# Minibinder variants against an Actinomycetes carrier domain

The target is a carrier domain-containing protein from Actinomycetes; the sequence here may be just one domain of it.

Target sequence: MTTSASRTLTDTDFAALLHGVGLDRRRGPESWSTTFADLDLDSLARVELASRIKGRLGVEVEDRVTADSTPAEVLDLVNDLAGARAGLA

The site spans helices and adjoining loops, where a small hydrophobic patch lies among charged side chains. The binder is a helical minibinder of 92 residues.

Starting binder: SMDNVEGETLEEAVAALRAYAESFMALVERRFRKIERENPGDEAAIEAKKEDMLRQWRRHVRRAAKRLREEAGLSEEEAAVIEAVQEELVAQ

On the target, L44, A45 and V47 form the patch, with acidic D40, D42, E48, E62 and D63 and basic R25 and R52 around it. The binder faces the site with helices 1 and 2.

Every structure and binding effect described here is computed, not measured. Each mutant is compared with the parent sequence, meaning the best design up to that point.

## 1. R59L and H60F

R59L with H60F, both in helix 2, ranks lower than the parent sequence. Binder R59 normally forms salt bridges with target D40 and D42, while binder H60 hydrogen-bonds to D42 and rests on target A45. The mutant has no reliable placement. Hydrophobic groups probably suit this acidic loop poorly, though the two effects cannot be separated.

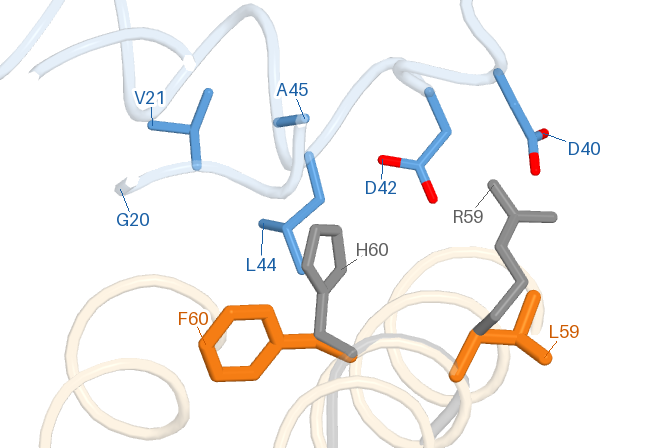
R59L and H60F laid onto the earlier design's pose near target D40, D42 and A45, with old side chains gray, new ones orange and target residues blue. These views use one predicted model apiece and draw its polar contacts as dashes; the discussion ignores those that don't recur across predictions.

## 2. M53I and H60N

Pairing M53I with H60N gives a poorer predicted binder. In the parent's helix 2, M53 only grazes target S43 and L44, while H60 engages target D42 and A45. The model finds no dependable arrangement for the mutant, and either change could be responsible.

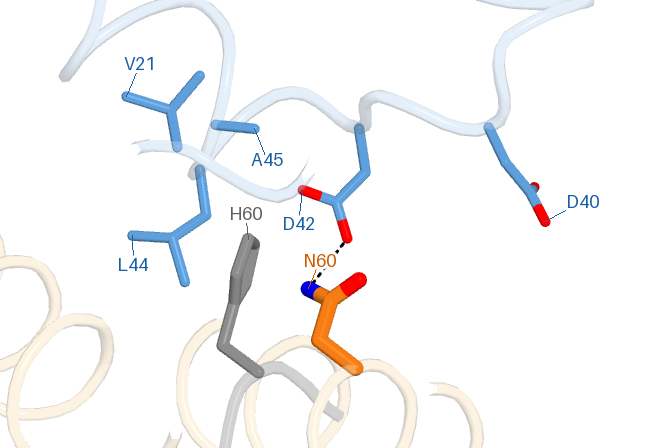
H60N near target D40, D42, L44 and A45.

## 3. H60N and A79K

H60N with A79K underperforms in silico and has no well-defined bound position. Binder A79 lies in helix 3 without lasting target contact, so suspicion falls on the interface change, although this pair does not isolate it.

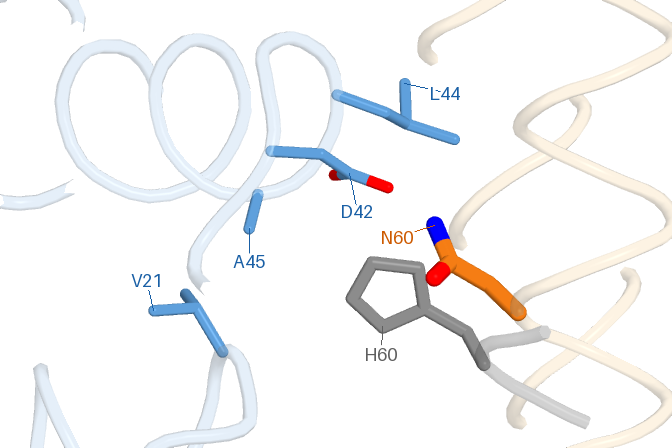
H60N beside target V21, D42, L44 and A45.

## 4. Q56I

With Q56I in helix 2, the modelled interaction gets weaker. The binder's glutamine hydrogen-bonds to target S43 and to the backbone of S43 and L44, and lies against target D42 and L44. Isoleucine's side chain cannot form such bonds, which may be why the mutant lacks a convincing placement.

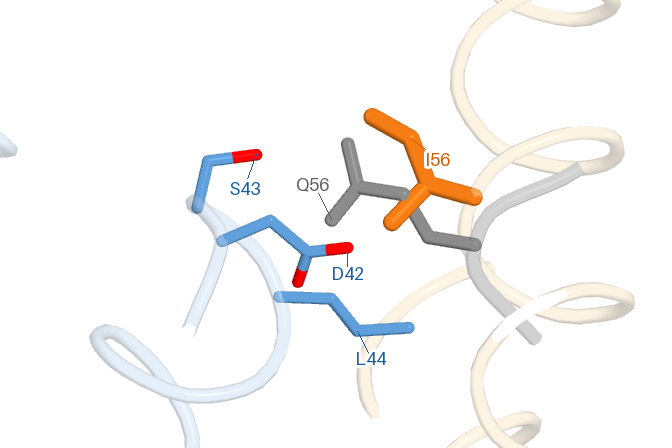
Q56I with target D42, S43 and L44.

## 5. H60N

H60N alone ranks lower, and its position on the target is uncertain. Asparagine can still hydrogen-bond, but it offers less surface than the histidine ring that meets target A45. This parent may depend on that packing.

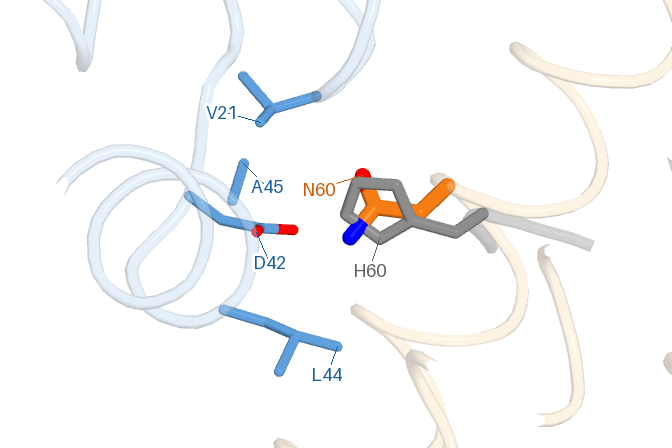
H60N facing target V21, D42, L44 and A45.

## 6. H60F and R67P

The mutant carrying H60F and R67P is a poorer predicted binder, with no trustworthy bound model. Proline removes a positive charge near target R25 but is likely to distort binder helix 2. Phenylalanine keeps a ring but cannot hydrogen-bond to target D42. Either could account for the drop.

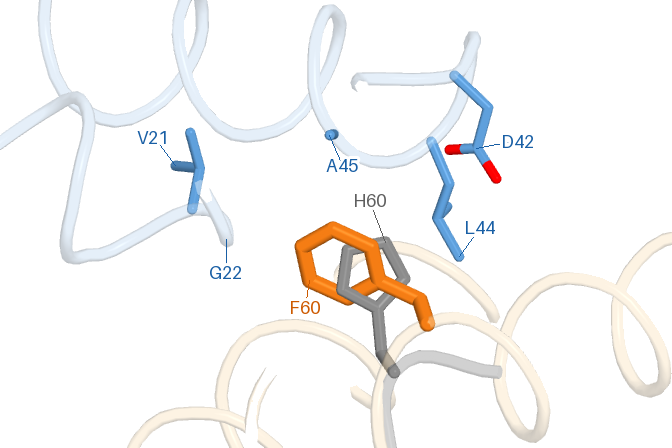
H60F among target V21, G22, D42, L44 and A45.

## 7. R31Q

R31Q in helix 1 ranks far higher and becomes the parent sequence. Glutamine keeps arginine's packing against target V47 but gives up its salt bridge to target E62. Elsewhere, binder H60 gains packing against target D42, and binder R67 hydrogen-bonds to the backbone of target L23. The local contacts do not explain the gain; a shorter, neutral side chain may let the whole binder seat better.

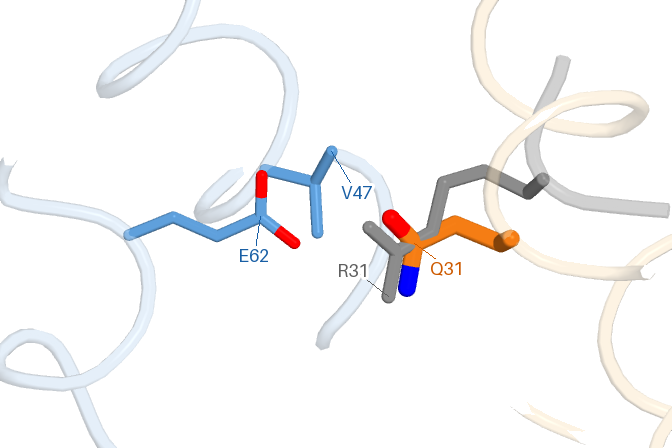
R31Q beside target V47 and E62.

## 8. H60N

On the new parent, H60N makes the modelled interaction much weaker. Asparagine preserves the hydrogen bond to target D42 but loses the ring's packing against target D42, L44 and A45. Binder Q31 also slips off target V47, while binder F24 picks up A45. In this setting, the hydrogen bond alone seems insufficient.

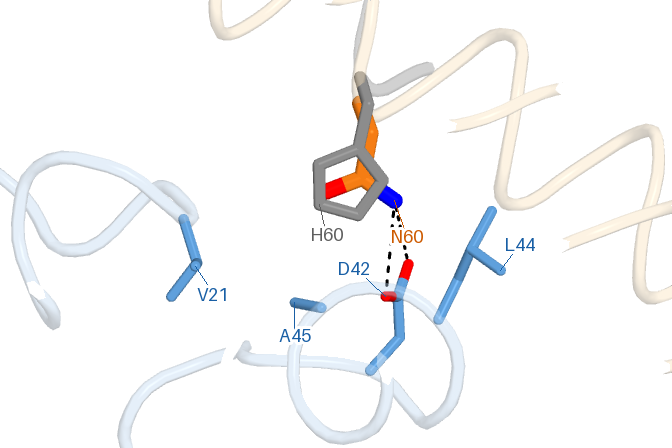
H60N with target V21, D42, L44 and A45.

## 9. Q56S

Q56S underperforms by a wide margin in silico. Serine hydrogen-bonds to target D42 and touches target L44, but it appears too short for glutamine's bonds to target S43 and the S43–L44 backbone. Binder H60 also loses its packing against D42, and binder R67 its bond to target L23.

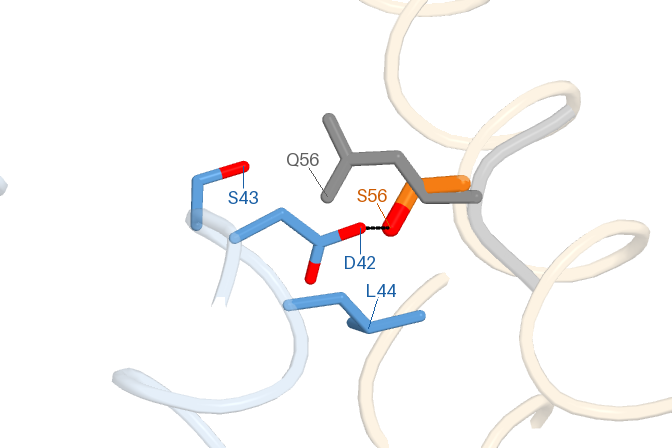
Q56S near target D42, S43 and L44.

## 10. Y20R

Y20R in helix 1 gives a better predicted binder and is carried forward. Tyrosine only brushes target G20, V21 and R52. Arginine hydrogen-bonds to the backbone of target G20 and forms a salt bridge with target E48, despite lying near the positive R52. The benefit could come from these bonds or from removing a poorly accommodated ring.

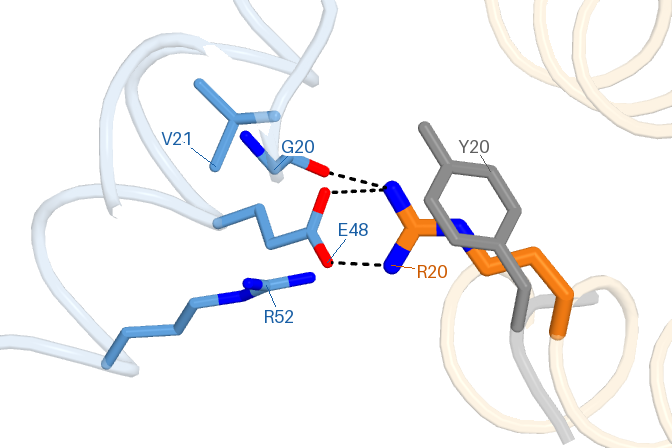
Y20R among target G20, V21, E48 and R52.

## 11. L27F

L27F ranks far lower. In binder helix 1, leucine sits against target V47 and E48, whereas the phenylalanine mutant cannot be placed reliably. The larger, rigid ring probably overfills this space.

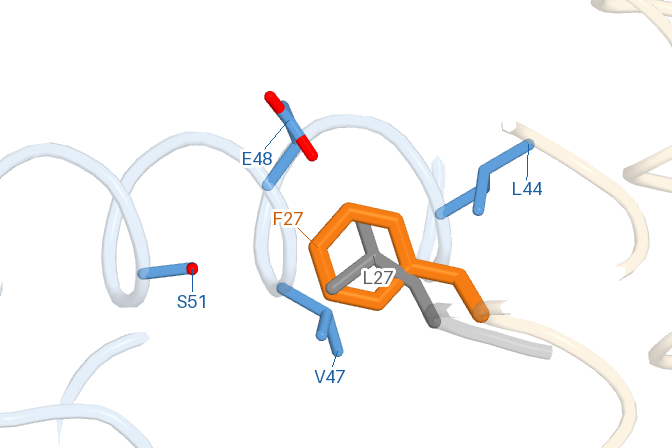
L27F with target L44, V47, E48 and S51.

## 12. Q56M

Q56M weakens the modelled interaction. Methionine has roughly glutamine's reach and still lies against target D42 and L44, but the hydrogen bonds to target S43 and the S43–L44 backbone disappear. This suggests that the amide matters beyond the space it fills.

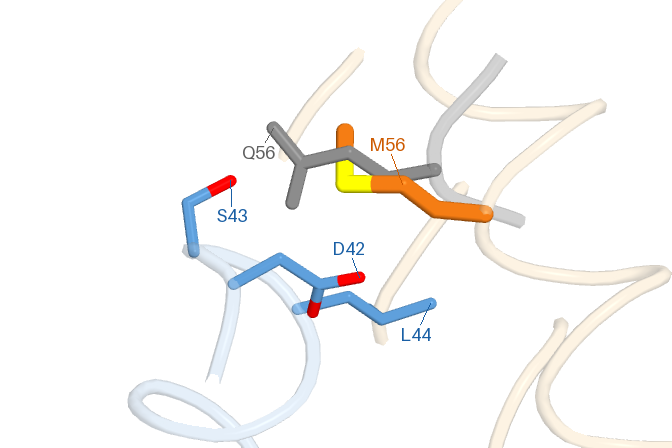
Q56M beside target D42, S43 and L44.

## 13. F24L and H60N

Together, F24L and H60N far outperform the parent sequence in silico, and both are kept. In binder helix 1, L24 meets target L44 and E48 as phenylalanine did. Binder N60 retains the hydrogen bond to target D42 without histidine's packing, and binder W57 now settles against target L44.

H60N alone ranks lower on earlier parents, both containing F24, so its effect may depend on its surroundings. Perhaps the two smaller side chains let the helices close around target L44. F24L is not tested alone, so the gain belongs to the pair.

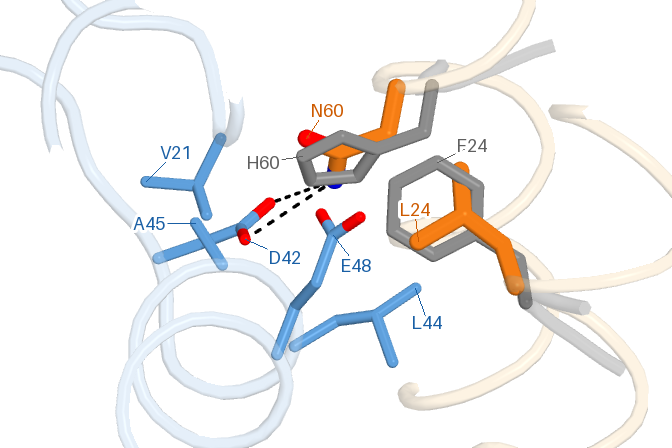
F24L and H60N around target D42, L44, A45 and E48.

## 14. W57F and A80E

W57F with A80E ranks about the same, and the parent sequence stays. In binder helix 2, phenylalanine only skims target L44, where tryptophan made fuller contact. Binder position 80, in helix 3, has no persistent target contact with either side chain. The tryptophan packing appears dispensable, at least in this combination.

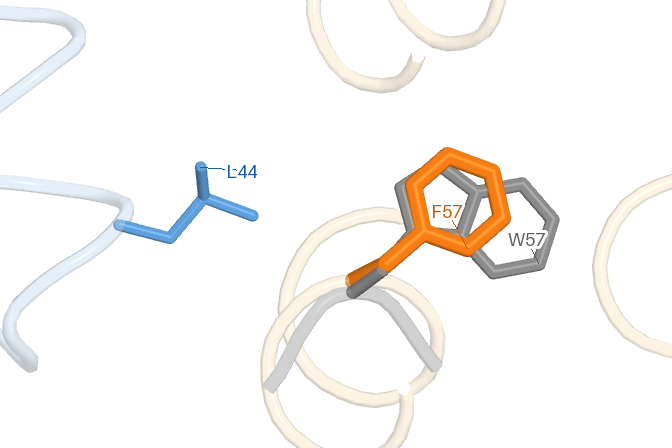
W57F next to target L44.

## 15. Q56R

The Q56R mutant is a poorer predicted binder. Arginine stays against target D42 and adds a salt bridge to it, and binder N60 gains contact with target L44. However, the hydrogen bonds to target S43 and the S43–L44 backbone are lost. Complementary charge apparently cannot replace them.

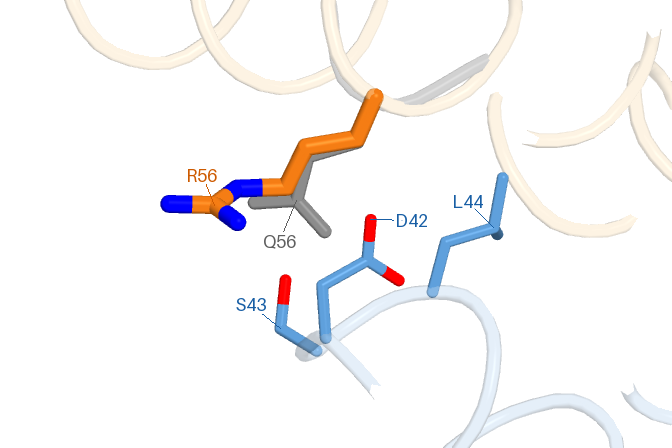
Q56R facing target D42, S43 and L44.

## 16. K34H

K34H in helix 1 leaves the modelled interaction essentially unchanged and is not kept. Lysine forms salt bridges with target E62 and D63, whereas histidine hardly reaches E62. These bridges may add little because water competes well for surface charges.

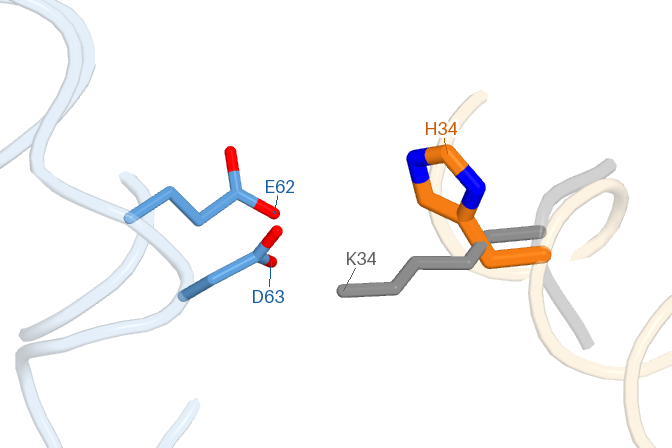
K34H near target E62 and D63.

## 17. A44E

A44E in binder helix 2 ranks about level with the parent sequence, which is retained. Neither alanine nor glutamate makes sustained contact with the target, consistent with the neutral result.

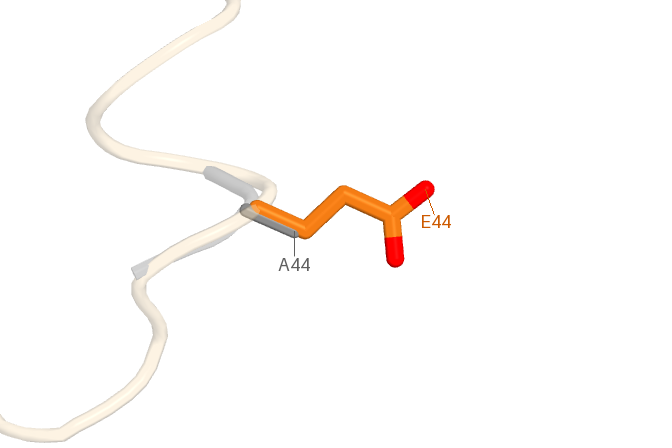
A44E on the binder, with no target residue close enough to be drawn.

## 18. R20A

R20A performs much like the parent in silico and is not adopted. Alanine loses the bond to the target G20 backbone and the salt bridge to target E48, but also removes a charge near target R52. Binder R63 lets go of target G22, binder R67 loses its bond to target L23 and approaches R52, and binder N60 gains contact with target L44. Arginine's bonds thus seem unnecessary here, and the earlier gain from Y20R may partly reflect the removal of tyrosine.

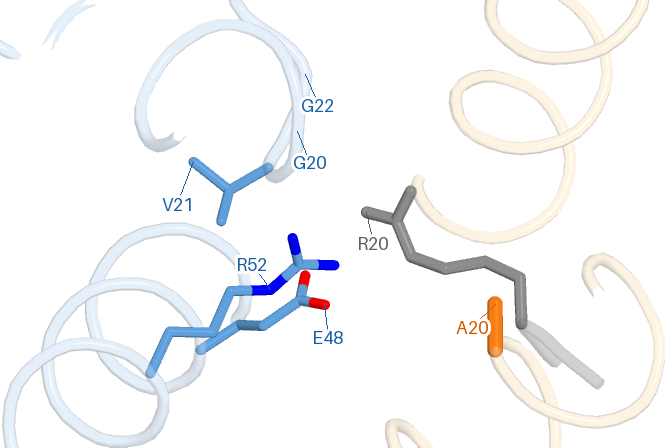
R20A among target G20, V21, G22, E48 and R52.

## The final design and what the predictions favor

The best design overall is mutant 13, which carries Y20R, F24L, R31Q and H60N. It ranks far higher than the starting binder, and its predicted interface is well defined.

Final binder: SMDNVEGETLEEAVAALRARAESLMALVERQFRKIERENPGDEAAIEAKKEDMLRQWRRNVRRAAKRLREEAGLSEEEAAVIEAVQEELVAQ

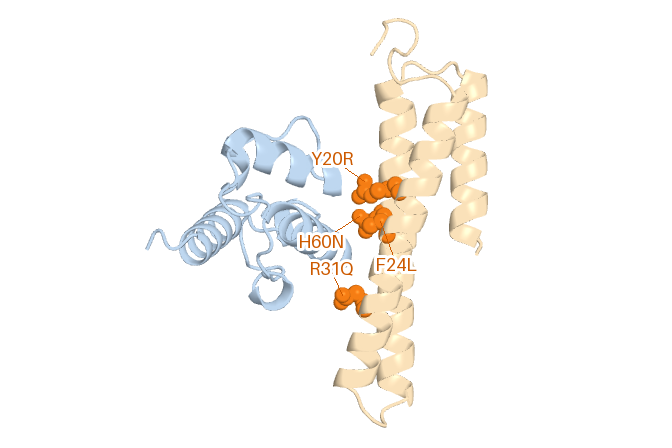
The whole final complex, with the target pale blue, the binder pale orange and side chains that differ from the start as orange spheres.

The predictions favor a binder that covers target L44, V47 and the side of E48 with medium-sized aliphatic groups, supplied here by L24, L27 and V28 of helix 1. Next to target V47, binder position 31 does much better with neutral glutamine than with arginine.

In helix 2, the clearest preference is for glutamine at position 56, whose amide bonds to target S43 and the adjoining backbone. Isoleucine, serine, methionine and arginine all rank lower. Target D40 and D42 are met by polar partners, binder R59, N60 and R63, though asparagine at 60 is favored only alongside leucine at 24.

Binder positions 20 and 34 tolerate losing their salt bridges, and position 57 appears to accept a smaller ring. The predictions argue against an aromatic ring at binder position 27, hydrophobic replacements facing the target's acidic loop, and giving up the hydrogen bonds of binder Q56.